# Stepwise replacements in a minibinder against a MerR family regulator

The target was a MerR family transcriptional regulator from Levilactobacillus brevis.

Target sequence: MSTYTTGELAKHVGVSVRTIQYYDQRGLLTPMTTAGGRREYTAQDVERLQLILVLKGMGLKLAAIKDILNSPNATDVLQLLLTEQVQCLRQDQAVTTTQLKTVRLSQSKKR

Starting binder sequence: NEFLRALEEFMRRNKFSPVYRSFLERLRRRLREHDFPGEELIDFFMESIMEHFRIMEEEARRGGDRSEAYRILRFLIKLLYRAIRRLRREAHQ

A model of the two together, with the target as the first chain:
């Protein structure tokens, strides 16, 4: 048997039990439930949870992550969201690069 | 090429079904055969992620274990972020 209780999953992945319960309630994790009412998580759920954490670290909202992982339209949603995230990251880089170019241009003109 | 090396190590450490192994082999070939400077490397990983999602959706109709699909997606996203960070470092030189 290769299943985890909620507590075992939390310990294995390094998150709180409350976090797992929240993701379960929001439909990001869809474990089986035993006859006793206990949630069972699989190795697939470990990989899914770790992926959720990476996507969250990118700044994606949980609703978007749910759509990406559960939706038959995931490709279109992912493309839009990743494009926006990359543009935001490039915007930060572009501002930094522009600031450096502005300083260099000003120094060049003073000559 | 740090990205080619990372992909080769990832493929060495993991076993994949034929569909996903074939996909990763195609990515490996493209990274080996093409130079992807700066922004083009970011575009390459974006395209790779989109293609992977299409494979994930197709394979989901068959059911079964999705662990490798999630693991590959996580790996590609990490490489995308590494490429973005590398581009940012190079822009500061």
């Amino acid at each position: 048997m290769s299943t985890y209780t909620t507590g075992e999953l939390a310990k294995h992945v390094g998150v709180s039990v409350r976090t797992i319960q929240y993701y379960d309630q929001r439909g990001l994790l869809t474990p089986m439930t035993t006859a006793g009412g206990r949630r069972e998580y699989t190795a697939q759920d470990v990989e899914r949870l770790q992926l959720i954490l990476v996507l969250k670290g990118m700044g994606l909202k949980l609703a978007a992550i749910k759509d990406i992982l559960n939706s038959p339209n995931a490709t279109d949603v992912l493309q839009l969201l990743l494009t926006e995230q990359v543009q935001c990251l490039r915007q930060d880089q572009a501002v930094t690069t522009t600031q450096l170019k502005t300083v260099r241009l000003s120094q060049s003109k003073k000559r | 090429n740090e990205f080619l090396r990372a992909l080769e190590e990832f493929m060495r450490r993991n076993k994949f079904s034929p569909v996903y192994r074939s996909f990763l082999e195609r990515l490996r070939r493209r990274l080996r055969e093409h130079d992807f400077p700066g922004e083009e490397l970011i575009d390459f990983f974006m395209e790779s992620i989109m293609e992977h999602f299409r494979i994930m959706e197709e394979e989901a109709r068959r059911g079964g274990d999705r662990s490798e699909a999630y693991r590959i997606l996580r790996f590609l996203i990490k490489l995308l972020y590494r490429a973005i960070r590398r581009l940012r470092r190079e822009a500061h030189q």

All structures and effects on binding described here came from computation, not from experiment.

## 1. Binder position 80

The first step put tyrosine in place of Leu80, which lay against target Val86. The variant was a poorer predicted binder and was dropped. Tyr80 met target Leu89 instead, and the binder shifted, losing the salt bridge from its Glu39 to target Arg90. The ring was probably too bulky for the original fit.

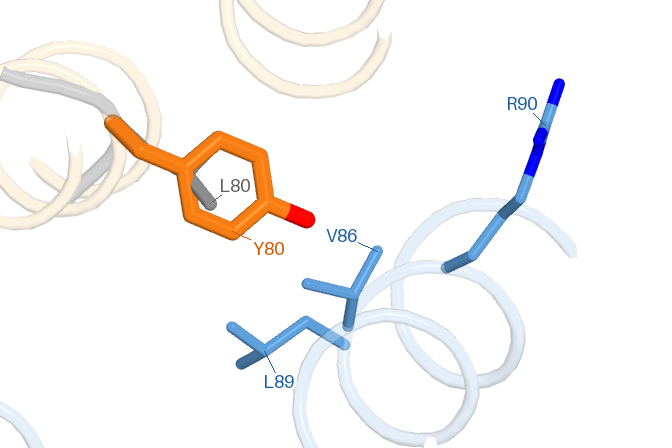
Tyrosine (orange) in place of Leu80 (gray) near target Val86, Leu89 and Arg90 (blue), with the old binder overlaid on the new pose. Throughout, dashed lines are the polar contacts of just the one model drawn; the text follows the consensus of the predictions, so the two can differ.

## 2. Binder position 84

Arginine was tried in place of Ile84, which touched target Leu89. Predicted binding was far poorer, and the parent sequence stayed. No reliable complex emerged, possibly because a charged group suited this nonpolar contact badly.

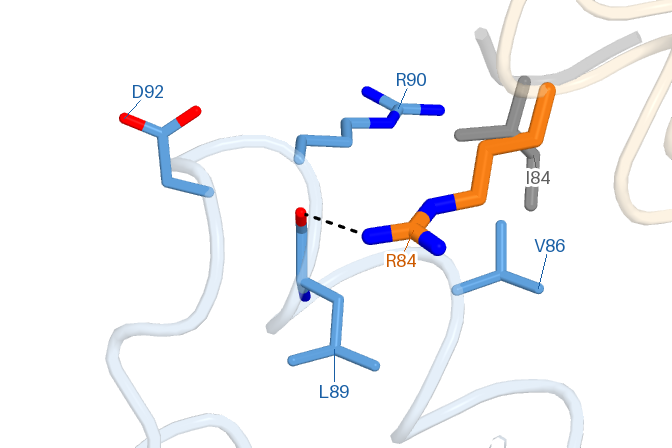
Arginine in place of Ile84, near target Val86, Leu89 and Arg90.

## 3. Binder position 74

Phenylalanine went in place of Arg74, which formed a salt bridge with target Glu47, hydrogen-bonded to target Gln50 and touched target Leu51 and Val54. The result was an essentially equal predicted binder and was not kept. In a shifted pose, Phe74 rested on target Leu53 and Val54; new nonpolar packing may have offset the lost polar bonds.

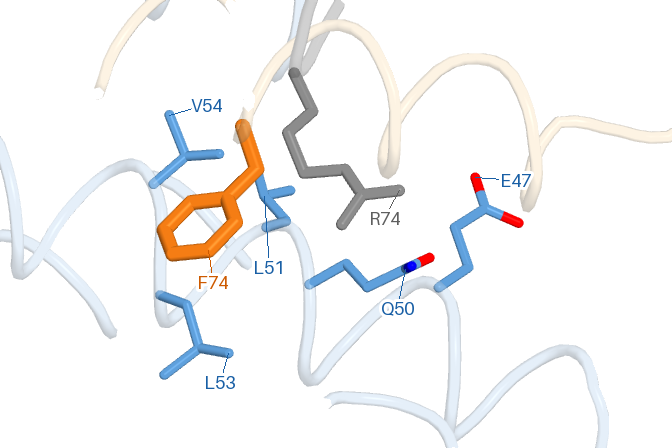
Phenylalanine in place of Arg74, with target Glu47, Gln50, Leu51, Leu53 and Val54.

## 4. Binder positions 54, 64 and 70

This step combined methionine in place of Arg54 with phenylalanine in place of both Gly64 and Tyr70. Arg54 grazed target Thr75, and Gly64 target Gln44. Tyr70 lay against target Gln44, Glu47, Arg48 and Leu51, hydrogen-bonding to Arg48. A much poorer predicted binder resulted and was discarded. Its placement was uncertain; losing the tyrosine hydroxyl or the flexible loop glycine may have contributed.

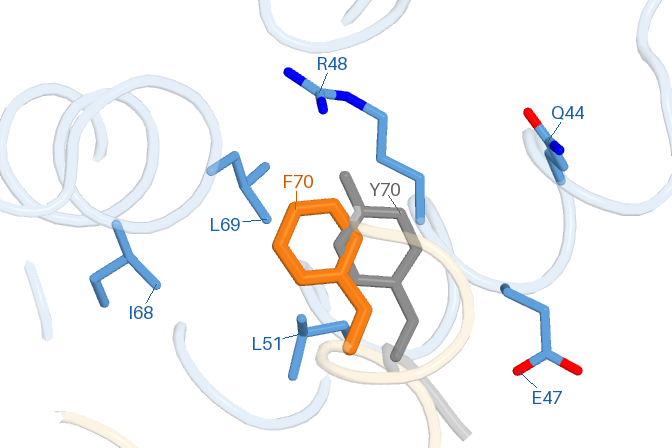
Phenylalanine in place of Tyr70, with target Gln44, Glu47, Arg48 and Leu51.

## 5. Binder positions 50 and 87

Phenylalanine in place of Met50 was paired with alanine in place of Leu87. Met50 contacted target Leu78 and Gln79, and Leu87 target Gln93. Predicted binding hardly changed, so the parent sequence remained. Phe50 also reached target Leu82, while Ala87 made no lasting contact. Either both replacements mattered little or their effects cancelled.

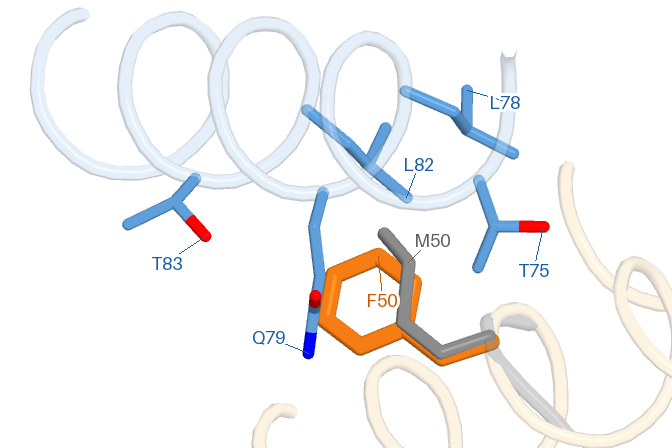
Phenylalanine in place of Met50, beside target Leu78, Gln79 and Leu82.

## 6. Binder positions 46 and 50

Isoleucine went in place of Met46, which touched target Leu82, and leucine in place of Met50, which touched target Leu78 and Gln79. This pair gave a better predicted binder, which became the parent sequence. Leu50 kept those contacts, Ile46 only brushed target Val86, and binder Ile42 now settled against that valine. The less flexible side chains may have fitted this largely nonpolar helix face better, though neither was tested alone.

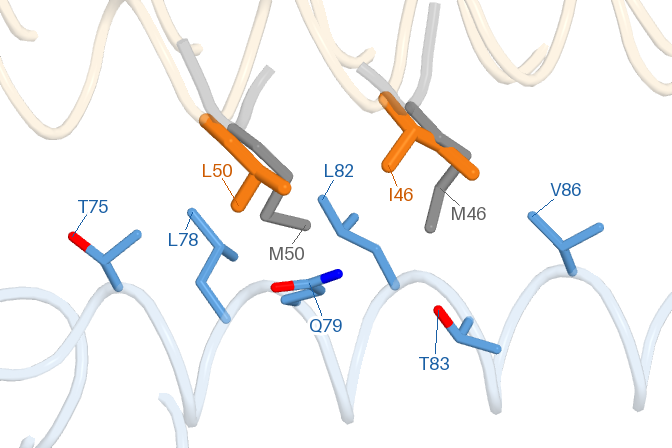
Isoleucine in place of Met46 and leucine in place of Met50, along target Leu78, Gln79, Leu82 and Val86.

## 7. Binder positions 53, 73 and 74

Valine was put in place of both Phe53 and Leu73, and lysine in place of Arg74. Phe53 touched target Ile68, Ala74, Thr75 and Leu78, Leu73 touched target Leu51, and Arg74 bonded to target Glu47 and Gln50. The variant, a far poorer predicted binder, was set aside. It could not be placed reliably, perhaps because the short valines left the nonpolar centre underfilled.

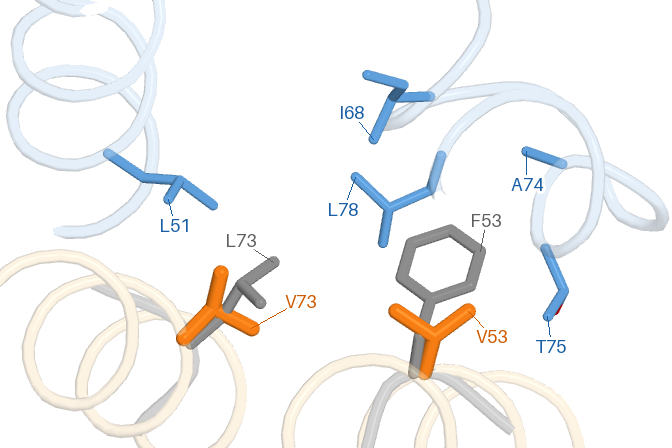
Valine in place of Phe53 and Leu73, overlaid on the earlier pose, with target Leu51, Ile68, Ala74, Thr75 and Leu78.

## 8. Binder position 53

Histidine was tried in place of Phe53, which sat among target Ile68, Ala74, Thr75 and Leu78. It made a better predicted binder and was carried forward. His53 preserved most of that packing and added hydrogen bonds to target Thr75 and the backbone of target Ile68. A flat ring bearing polar nitrogens apparently suited a site that offered both nonpolar surface and bonding partners.

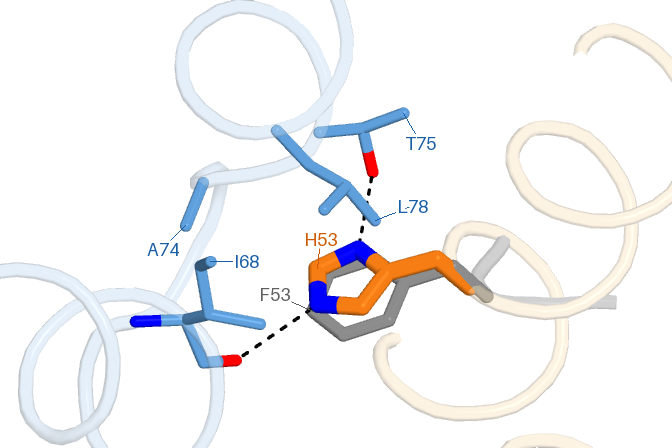
Histidine in place of Phe53, among target Ile68, Ala74, Thr75 and Leu78.

## 9. Binder positions 87 and 91

Tryptophan in place of Leu87 accompanied isoleucine in place of Ala91. Leu87 now only skimmed target Arg90, and Ala91 had no regular partner. The outcome was a much poorer predicted binder, which was not retained. No dependable pose was found, and the sparse original contacts did not explain why.

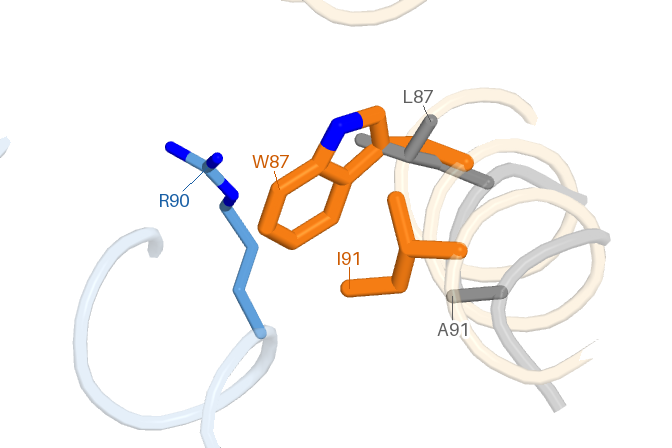
Tryptophan in place of Leu87 and isoleucine in place of Ala91, overlaid on the earlier pose near target Arg90.

## 10. Binder position 84

Arginine in place of Ile84 was tested in the current parent sequence, where the isoleucine touched target Val86 and Leu89. As in step 2, the variant was a far poorer predicted binder, had no reliable pose and was rejected. The repeat supported the inference that this patch disfavored a long, charged side chain.

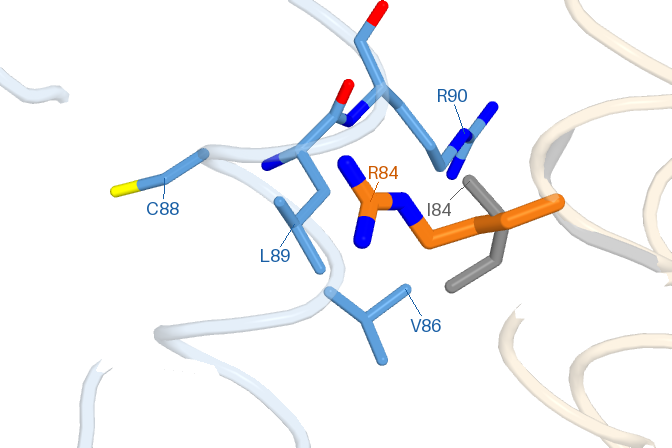
Arginine in place of Ile84, overlaid on the earlier pose, with target Val86, Leu89 and Arg90.

## 11. Binder positions 43 and 91

Leucine went in place of Asp43 and isoleucine in place of Ala91; neither original residue touched the target consistently. The predicted binder was far poorer, leaving the parent sequence unchanged. The complex was poorly defined, and contacts offered no explanation. Ile91, shared with step 9, was a suspect but was never isolated.

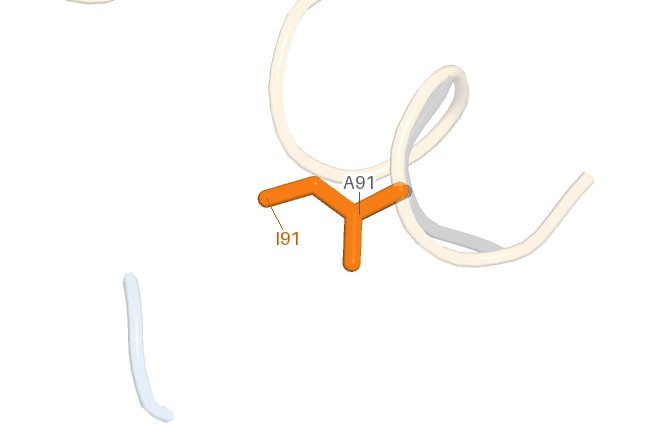
Isoleucine in place of Ala91, overlaid on the earlier pose, with no target residue close enough to draw.

## 12. Binder positions 81 and 87

This step placed arginine in place of Tyr81 and glycine in place of Leu87. Tyr81 lay on target Met58 and Leu89 and hydrogen-bonded to the Met58 backbone; Leu87 grazed target Arg90. Together they yielded a much poorer predicted binder, which was dropped. No clear pose formed. Charge beside nonpolar residues, or a helix weakened by glycine, could have been responsible.

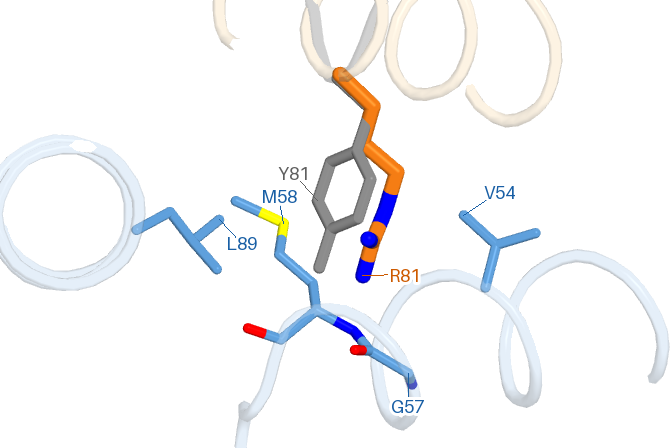
Arginine in place of Tyr81, overlaid on the earlier pose, with target Val54, Met58 and Leu89.

## 13. Binder positions 57 and 74

Glutamine in place of Glu57 was combined with threonine in place of Arg74. Glu57 hydrogen-bonded to target Thr75 and the backbone of target Asn73 and Ala74, while Arg74 bonded to target Glu47 and Gln50. The variant was a better predicted binder and became the parent sequence. Gln57 rested on target Pro72, and Thr74 only lightly touched the arginine's former partners. These reduced contacts did not explain the gain, but, as in step 3, the salt bridge appeared dispensable.

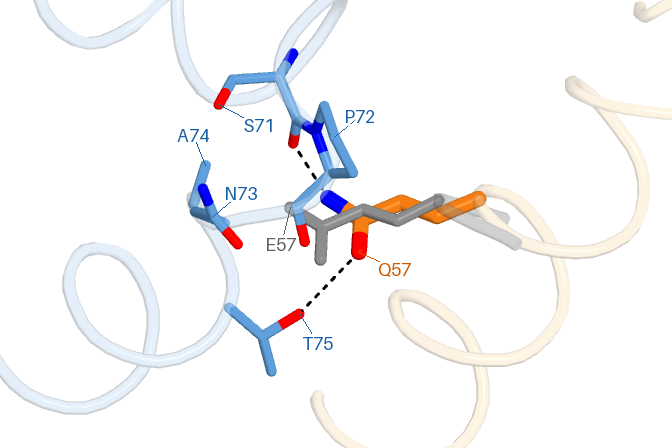
Glutamine in place of Glu57, beside target Ser71, Pro72, Asn73, Ala74 and Thr75.

## 14. Binder positions 33, 73 and 81

The replacements were alanine in place of Glu33, phenylalanine in place of Leu73 and glutamine in place of Tyr81. Glu33 had no stable target contact, Leu73 touched target Leu51, and Tyr81 touched target Met58 and Leu89. A better predicted binder emerged, and all were carried forward. Phe73 reached target Leu51, Leu55, Ile68, Leu69 and Leu78, Gln81 retained only Met58, and Ala33 stayed clear of the target. Binder Thr74 gained a hydrogen bond to the target Leu51 backbone, and it and binder Lys78 met target Val54. Filling the nonpolar pocket with a ring was a plausible cause, though not separately tested.

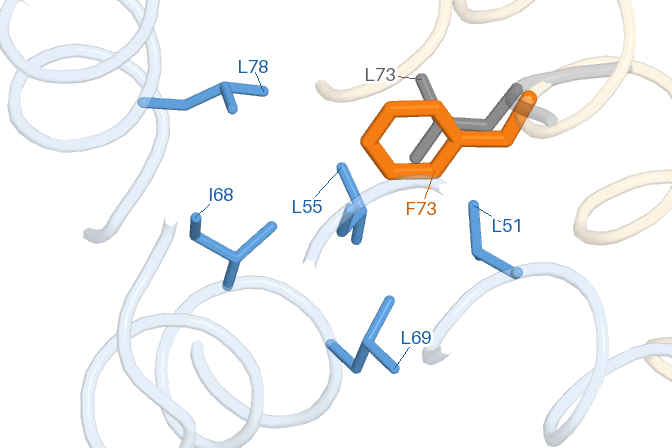
Phenylalanine in place of Leu73, among target Leu51, Leu55, Ile68, Leu69 and Leu78.

## 15. Binder positions 50, 67 and 70

Tyrosine went in place of Leu50, isoleucine in place of Ser67 and glutamate in place of Tyr70. Leu50 contacted target Thr75, Leu78 and Gln79; Ser67 skimmed target Ala43, Gln44 and Glu47; Tyr70 spanned target Gln44, Glu47, Arg48 and Leu51. This far poorer predicted binder was not kept. Its pose was unresolved, possibly because Glu70 removed ring packing and brought negative charge near target Glu47, though the other replacements may have contributed.

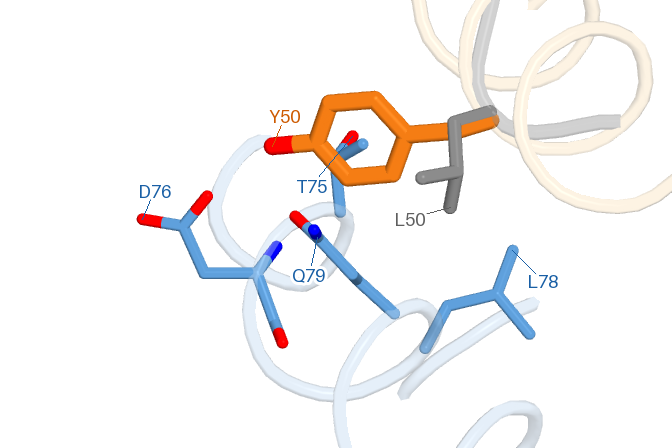
Tyrosine in place of Leu50, overlaid on the earlier pose, with target Thr75, Leu78 and Gln79.

## 16. Binder position 67

Aspartate was tried in place of Ser67, which lightly touched target Ala43, Gln44 and Glu47. This alone produced a much poorer predicted binder, and the parent sequence stood. No trustworthy complex was obtained. Repulsion from target Glu47 was one possibility; limited room was another, consistent with the isoleucine variant in step 15.

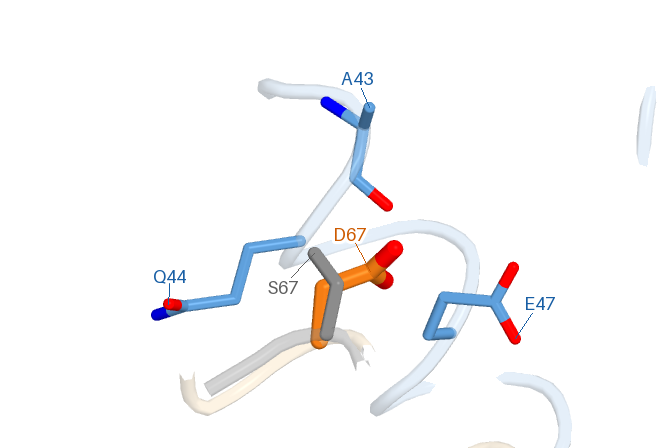
Aspartate in place of Ser67, overlaid on the earlier pose, with target Ala43, Gln44 and Glu47.

## 17. Binder position 66

Tyrosine was put in place of Arg66, which lay against target Gln44 and hydrogen-bonded to it through the binder backbone. The variant proved a far poorer predicted binder and was discarded. It had no well-defined pose. Tyrosine could in principle have kept a backbone bond, so the rigid ring or the lost charge seemed a likelier cause.

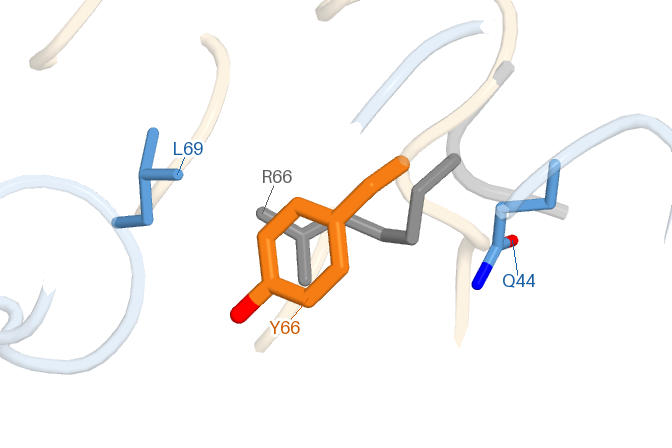
Tyrosine in place of Arg66, overlaid on the earlier pose, with target Gln44 and Leu69.

## The final design and what the predictions favored

The best design came from step 14 and carried the replacements of steps 6, 8, 13 and 14. It was a far better predicted binder than the start, with a confidently modelled interface.

Final binder sequence: NEFLRALEEFMRRNKFSPVYRSFLERLRRRLRAHDFPGEELIDFFIESILEHHRIMQEEARRGGDRSEAYRIFTFLIKLLQRAIRRLRREAHQ

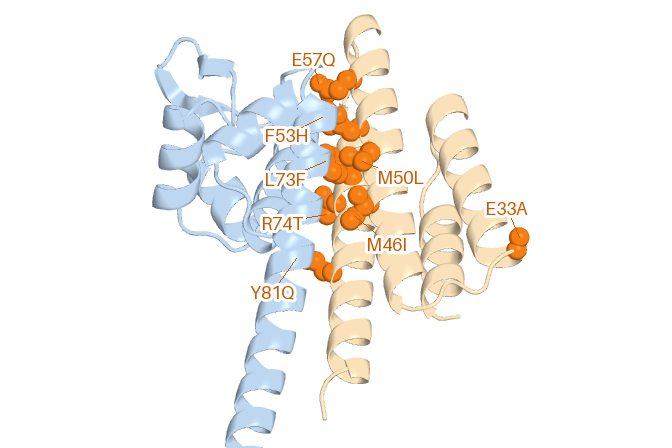
The final complex, with the target pale blue, the binder pale orange and side chains that differ from the start as orange spheres.

The predictions favored a nonpolar centre with well-placed polar groups, presented by the binder's third and fourth helices. Binder Phe73 filled the pocket between target Leu51 and Leu78, while binder His53 combined ring packing with hydrogen bonds to target Ile68 and Thr75. Aliphatic binder residues at 42, 49, 50, 77, 80 and 84 covered target Val54, Leu55, Met58, Leu78, Leu82, Val86 and Leu89. Neutral polar side chains were accepted at binder positions 57, 74 and 81.

At the edges, the favored designs kept binder Arg66 and Tyr70 against target Gln44 and Arg48, a small serine at binder position 67, and salt bridges from binder Glu39 to target Arg90 and binder Arg71 to target Glu47.

In the binder, the predictions argued most directly against arginine at 84, aspartate at 67 and tyrosine at 66, and less strongly against tyrosine at 80. Valine at 53 and 73, loss of Tyr70, arginine at 81 and isoleucine at 91 appeared only in unfavorable combinations, so each warranted caution without being individually implicated.